Client: The surface my nanobody covers on its target, a tail terminator protein, is mostly helical, with some strand and loop alongside. What does it offer a binder?

The target sequence is: MMTIEDIKDMLYKKATAVFPGMPTYKDKHPTYKKKHVPERIVVNVLGMTNTPWSKGYANVNIFVPYDPNVNYPAPNSARLNEIQKIAEKAFFKGYFEYEGHKGTYTIDELSTEEDPETDSYFVNVRLFFKVANFKLR

The starting nanobody is: EVQLVESGGGLVQAGGSLRLSCAASGFTVSSYDMGWYRQAPGKQRVVVASILRNGDKNYANSVKGRFTISRDNAKNTVYLQMNSLKPEDTAVYYCARIVLSGRGDKDSWGQGTQVTVSS

Structure prediction before any mutation:
Amino acid sequence: MMTIEDIKDMLYKKATAVFPGMPTYKDKHPTYKKKHVPERIVVNVLGMTNTPWSKGYANVNIFVPYDPNVNYPAPNSARLNEIQKIAEKAFFKGYFEYEGHKGTYTIDELSTEEDPETDSYFVNVRLFFKVANFKLR
Amino acid sequence: EVQLVESGGGLVQAGGSLRLSCAASGFTVSSYDMGWYRQAPGKQRVVVASILRNGDKNYANSVKGRFTISRDNAKNTVYLQMNSLKPEDTAVYYCARIVLSGRGDKDSWGQGTQVTVSS
């Protein structure tokens, strides 16, 4: 049976493949000094039910620092648009396996949100996942 | 049984090119997201290129414009074309399925292929 940590590990691996070289974290990213923050990804799982199917929601949040070309806190709209297009295609419909158990995820919702604590906006990719708790052949 | 066999590595001068191959058996490469990883001595294994199930290709900034990932579905093989090689590209290169981490997925790594770029 898959655990919450197994789902995080799966999403972590997928995110690193979709955005190679972008720092990726489960649950929390590190504290950054002096508002010099990189692009980075945080994945989390909001909860899971344990029936014959494990089901739940997860987030893949891709952070982009404010537009460096202006002197006020503004979204880097071109970069956010590029990231959303990549993420939407990559996470639109996914299939995965865990020890012979098969699962899927789909995008439940996409949004762009501000994180002023880190002078960033992020693309929120909210996923609905479902995994069979029995082996499918 | 899932097997991945990397080949095509070697010694090359900076500015040169190599083409890596990853022959897969036991699964269909087009049904999975596939990645090329590299591991320099004393460093962690990192993704440098991926080709997703939908055909989209992604690259680390350090290799973008120099490396090209591709697949040949008829040969069940994934390739990495590496151009304009630099000494910092020196590493063992591995291909892998990008799958959920299961305790049974540890054997999805191949042996790797060494790439050495001399200055």

Consultant: Numbered sequentially along each chain, without an antibody scheme, the target offers nonpolar Ala17, Val18, Pro20 and Ala90 to the nanobody's CDR2 and nearby framework. CDR1 meets target Lys14 and Glu97, while CDR3 lies against target residues including Asp6, Met10, Lys13 and Tyr98. All structures and binding effects here are computed, not measured.

Client: Call the best design so far the template. What does Arg53Phe do to the starting one?

Consultant: Arg53, in CDR2, only grazes target Tyr95. Computed binding goes up, and Phe53 enters the template. The ring finds no lasting partner in this model, so the contacts leave the gain unexplained.

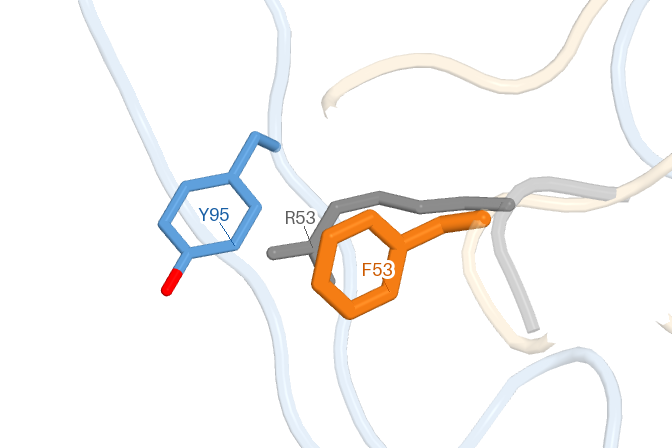
Arg53Phe beside target Tyr95, with the old side chain in gray, the new one in orange and the target in blue. These views use one predicted model apiece and draw its polar contacts as dashes; the discussion ignores those that don't recur across predictions.

Client: What about Asn58Leu?

Consultant: Asn58, also in CDR2, rests against target Val18 and Pro20. The variant is a poorer predicted binder, so the template keeps asparagine. Leucine meets the same two residues, which offers no clear reason for the loss.

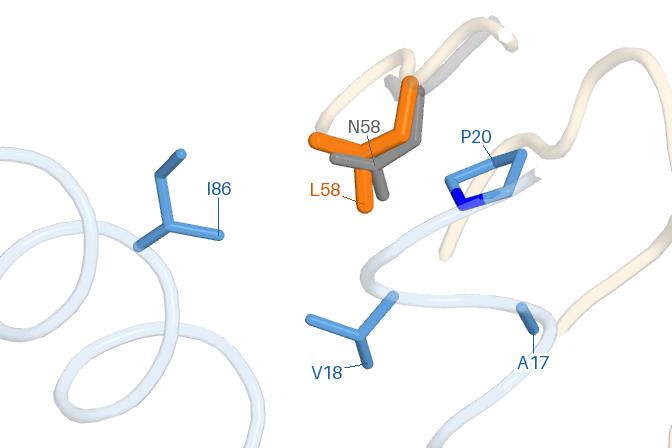
Asn58Leu with target Ala17, Val18, Pro20 and Ile86.

Client: And Val99Leu, in CDR3?

Consultant: Val99 makes faint contact with target Glu97. The replacement comes out far behind in the prediction and is dropped. Leucine settles against target Met10 and Lys14, so added contact alone is no guide. Accommodating it may disturb the loop.

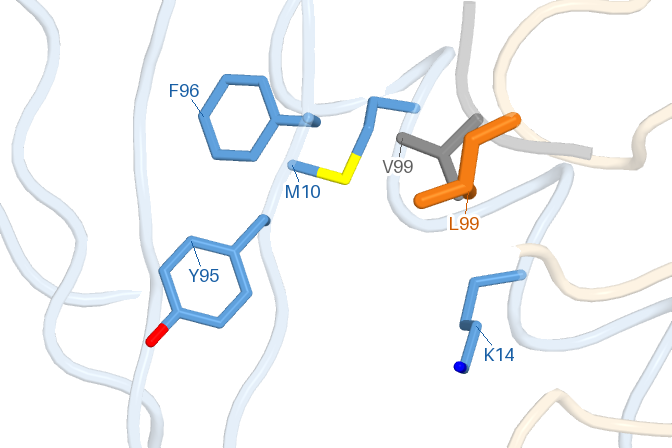
Val99Leu with target Met10, Lys14, Tyr95 and Phe96.

Client: How does Asp56Leu fare?

Consultant: Asp56, in CDR2, forms a salt bridge with target Lys89. The predicted effect is positive, and Leu56 joins the template. It lies against target Lys89 and Ala90. Lysine has a long hydrocarbon stem, and covering that and the alanine may be worth more than a charge pair that competes with water.

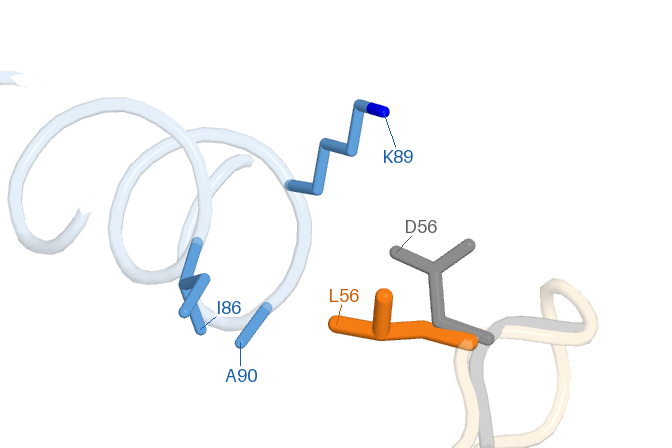
Asp56Leu with target Ile86, Lys89 and Ala90.

Client: What happens with Asn58Trp?

Consultant: Asn58 still sits on target Val18 and Pro20. Computed binding goes down sharply, leaving the template unchanged. The variant has no reliable placement on the target, possibly because the double ring is too large for this spot.

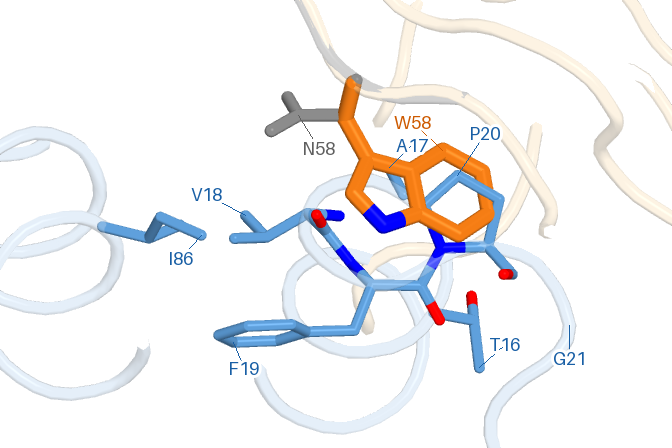
Asn58Trp laid onto the template's pose, with target residues Thr16 through Gly21 and Ile86.

Client: And Asn54Asp?

Consultant: Asn54, in CDR2, hydrogen-bonds to the backbone of target Lys89. This is a much poorer predicted binder, so Asn54 stays. How the variant would sit is uncertain. Aspartate has nearly the same shape but lacks the amide's hydrogen-bond donor, which suggests that the target backbone needs a donor here.

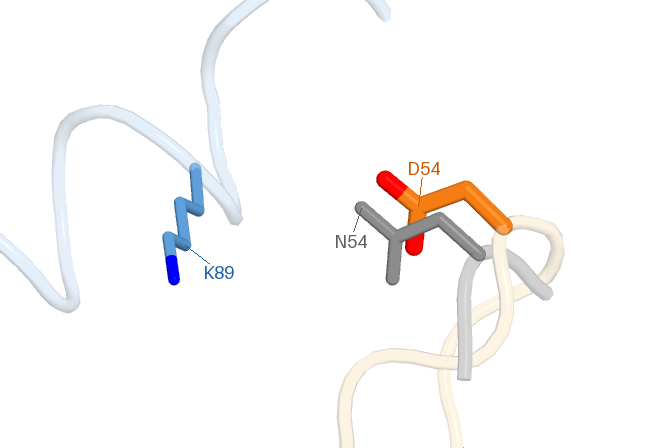
Asn54Asp beside target Lys89.

Client: What does Ser50Leu do?

Consultant: Ser50, in CDR2, nestles against target Ala17 and hydrogen-bonds to its backbone. The predicted effect is strongly negative, and serine remains. No dependable complex emerges. Leucine cannot make that side-chain bond and probably needs more room than such a close approach allows.

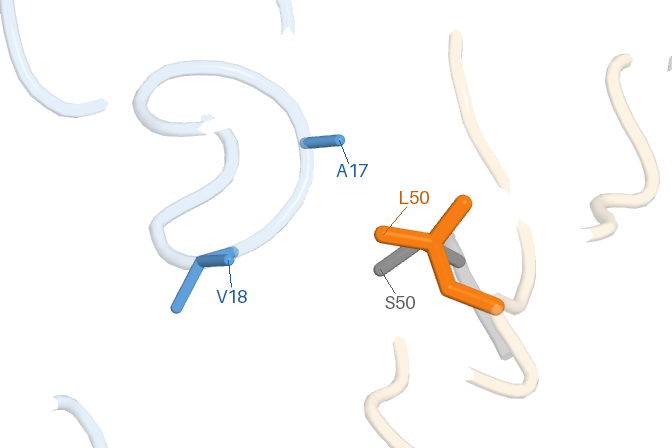
Ser50Leu with target Ala17 and Val18.

Client: How about Asp105Tyr?

Consultant: Asp105, in CDR3, has no consistent contact with the target. Computed binding stays about level, and the template keeps Asp105. Tyrosine finds no steady partner either, so this position seems to contribute little. Elsewhere, binder Phe53 picks up contact with target Lys93, without evident benefit.

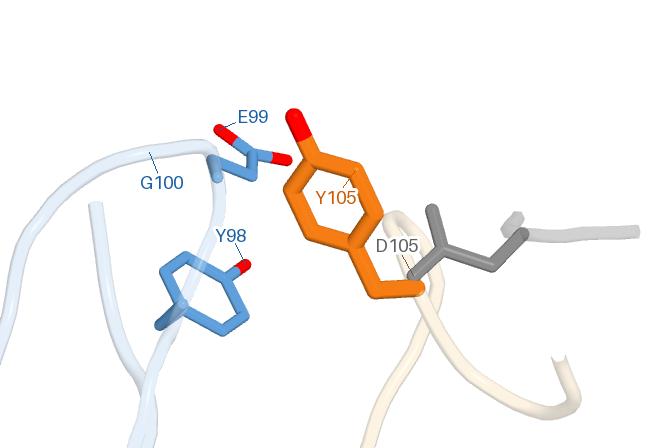
Asp105Tyr with target Tyr98, Glu99 and Gly100.

Client: What comes of Ser50Arg + Ile98Asp + Ser101Glu in one round?

Consultant: Ser50 holds the backbone of target Ala17. In CDR3, Ile98 leans on target Lys13 and Ala17, and Ser101 brushes target Lys13, Glu97 and Glu99. The combination comes out far behind in the prediction and is discarded. Its position is too uncertain to read contacts from. Charges beside nonpolar Ala17 may be costly, but no single replacement can be blamed.

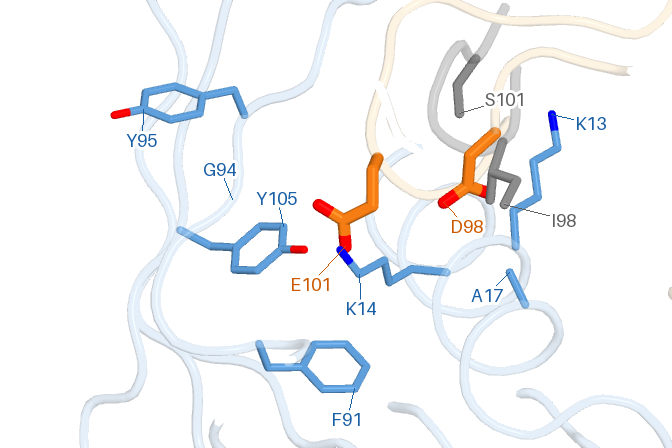
Ile98Asp and Ser101Glu laid onto the template's pose, with target residues including Lys13, Lys14, Ala17 and Tyr95.

Client: And Tyr32Glu, in CDR1?

Consultant: In this template, Tyr32 lightly touches target Glu97. Computed binding goes down, so tyrosine is retained. The new glutamate makes no stable contact, and repulsion from the target's glutamate is a plausible cause.

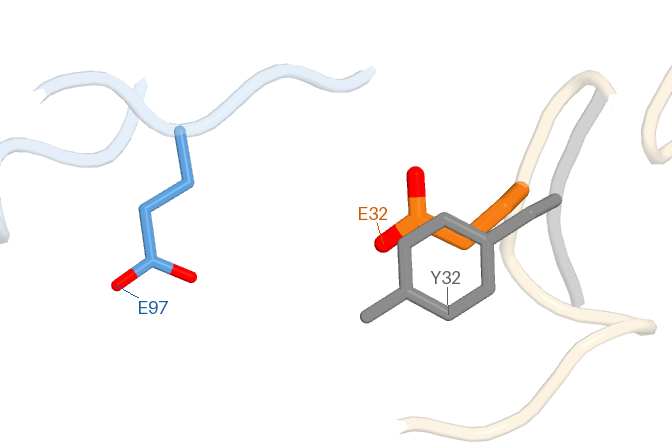
Tyr32Glu beside target Glu97.

Client: What does Asn58Leu do on the present template?

Consultant: Asn58 again starts against target Val18 and Pro20. This time the variant is a better predicted binder, and Leu58 is carried forward with Phe53 and Leu56. Leucine covers the same nonpolar pair as before. The two templates differ only by Asp56Leu, so perhaps the neighboring leucines work together as one nonpolar patch.

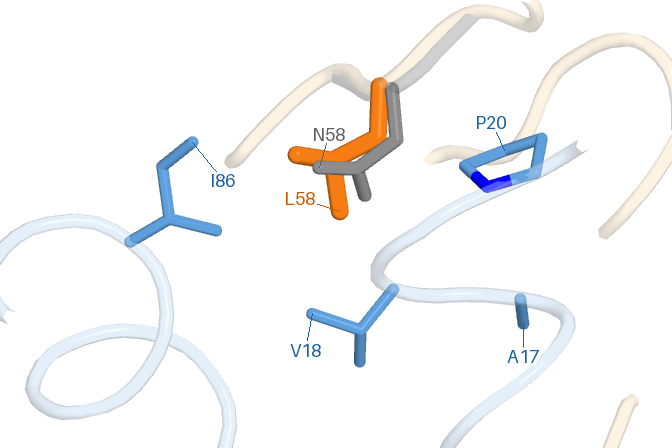
Asn58Leu among target Ala17, Val18, Pro20 and Ile86.

Client: What about Ile98Glu?

Consultant: Ile98 rests on target Ala17. Computed binding goes down steeply, and the template keeps isoleucine. The nanobody is modelled in a different orientation, where Glu98 forms a salt bridge with target Lys130. That suggests the charge fits poorly at the original nonpolar contact.

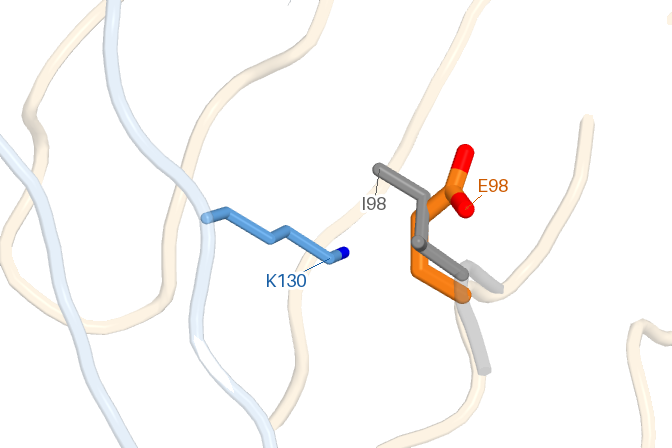
Ile98Glu beside target Lys130, with the old binder laid onto the new pose.

Client: How does Ser50Met + Gly102Ala + Arg103Asn fare?

Consultant: Ser50 has its bond to target Ala17. In CDR3, Gly102 skims target Lys13, Tyr98 and Glu99, while Arg103 forms a salt bridge with target Asp6. The predicted effect is heavily negative, and none of the three is adopted. No trustworthy arrangement appears. Crowding at position 50, a stiffer loop or the lost charge could each contribute.

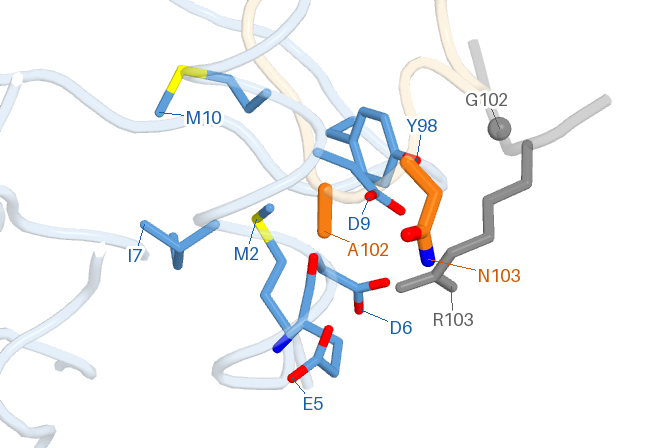
Gly102Ala and Arg103Asn laid onto the template's pose, with target residues including Asp6, Asp9, Met10 and Tyr98.

Client: And Ser50Phe alone?

Consultant: It replaces the serine that touches target Ala17 and bonds to its backbone. The result is a far poorer predicted binder, so the template stands. The complex cannot be modelled with confidence, and the ring is probably too bulky, besides lacking the hydroxyl.

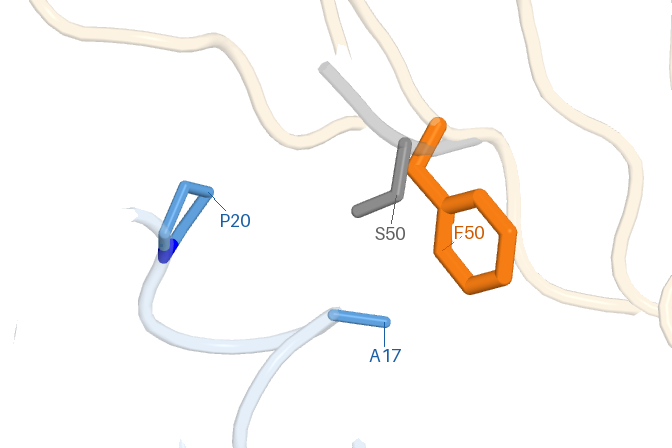
Ser50Phe with target Ala17 and Pro20.

Client: What about Ser50Ile?

Consultant: The same contact and hydrogen bond with target Ala17 are involved. Isoleucine comes out far behind in the prediction and is set aside. Placement is again unreliable. Every replacement tried here is both larger than serine and without its hydroxyl, so size and bonding remain inseparable as explanations.

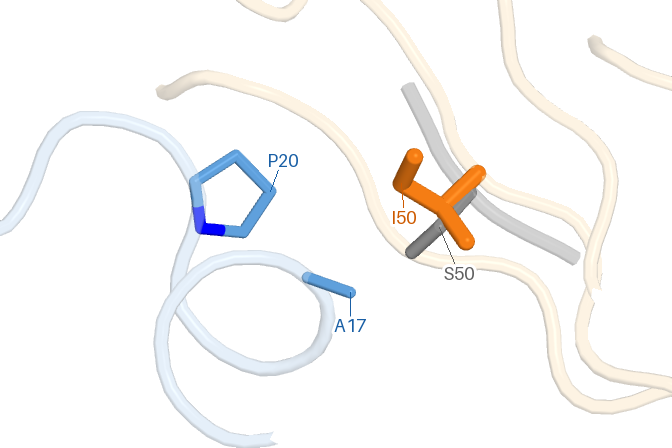
Ser50Ile with target Ala17 and Pro20.

Client: What happens with Val99Arg + Leu100Phe + Ser101Gly?

Consultant: In this template's CDR3, Val99 lies against target Met10 and Lys14. Leu100 and Ser101 both graze target Lys13 and Glu97, and Ser101 also brushes target Tyr98 and Glu99. Computed binding goes up, and all three enter the template. Arg99 just reaches target Lys13, Phe100 sits against target Asp6, Asp9, Met10 and Tyr98, and Gly101 makes a backbone-to-backbone hydrogen bond with target Glu99. Glycine's flexibility may let the loop seat the ring, but this round cannot divide the credit.

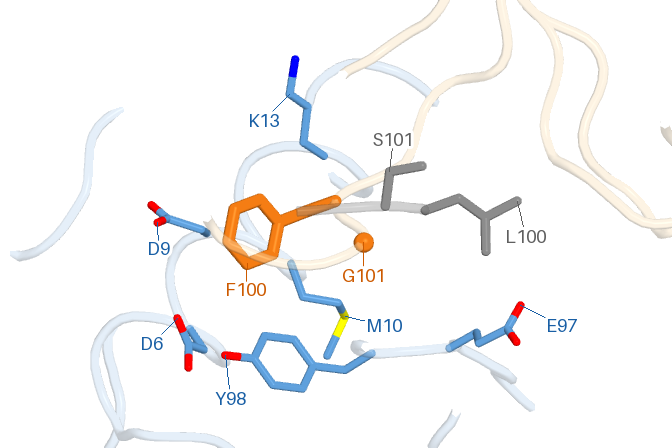
Leu100Phe and Ser101Gly with target Asp6, Asp9, Met10, Lys13, Glu97 and Tyr98.

Client: Which design is best overall?

Consultant: The one carrying Arg53Phe + Asp56Leu + Asn58Leu + Val99Arg + Leu100Phe + Ser101Gly. It is a far better predicted binder than the start, with a confidently modelled interface.

Its sequence is: EVQLVESGGGLVQAGGSLRLSCAASGFTVSSYDMGWYRQAPGKQRVVVASILFNGLKLYANSVKGRFTISRDNAKNTVYLQMNSLKPEDTAVYYCARIRFGGRGDKDSWGQGTQVTVSS

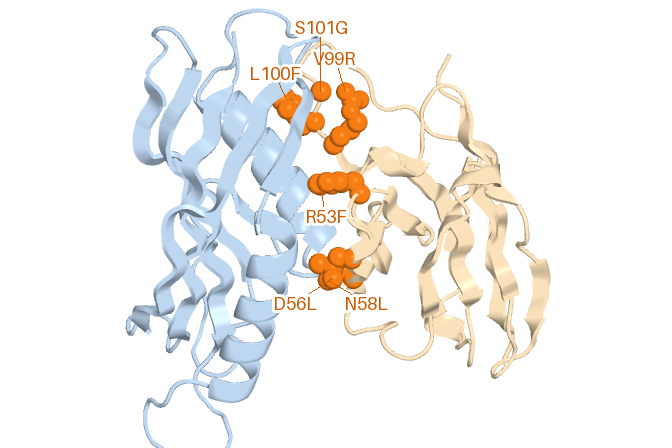
The whole final complex, with the target pale blue, the binder pale orange and side chains that differ from the start as orange spheres.

Client: So what does this target want from a binder?

Consultant: The predictions favor two polar anchors to the target's backbone: small Ser50 at target Ala17, and the amide of Asn54 at target Lys89. Around them they favor aliphatic side chains, with Ile98 on target Ala17, Leu56 on target Lys89 and Ala90, and, once Leu56 is present, Leu58 on target Val18 and Pro20. Aromatic Phe53 ends up against target Tyr95, and Arg99, Phe100 and Gly101 are favored as a set.

The best model also has salt bridges from binder Asp33 to target Lys14 and from binder Arg103 to target Asp6 and Asp9, plus nonpolar contacts from binder Val47, Leu52 and Ala60, though no round tests these individually.

On the binder, the predictions argue against larger residues at 50, tryptophan at 58, leucine alone at 99, and acidic side chains at 32, 54 or 98.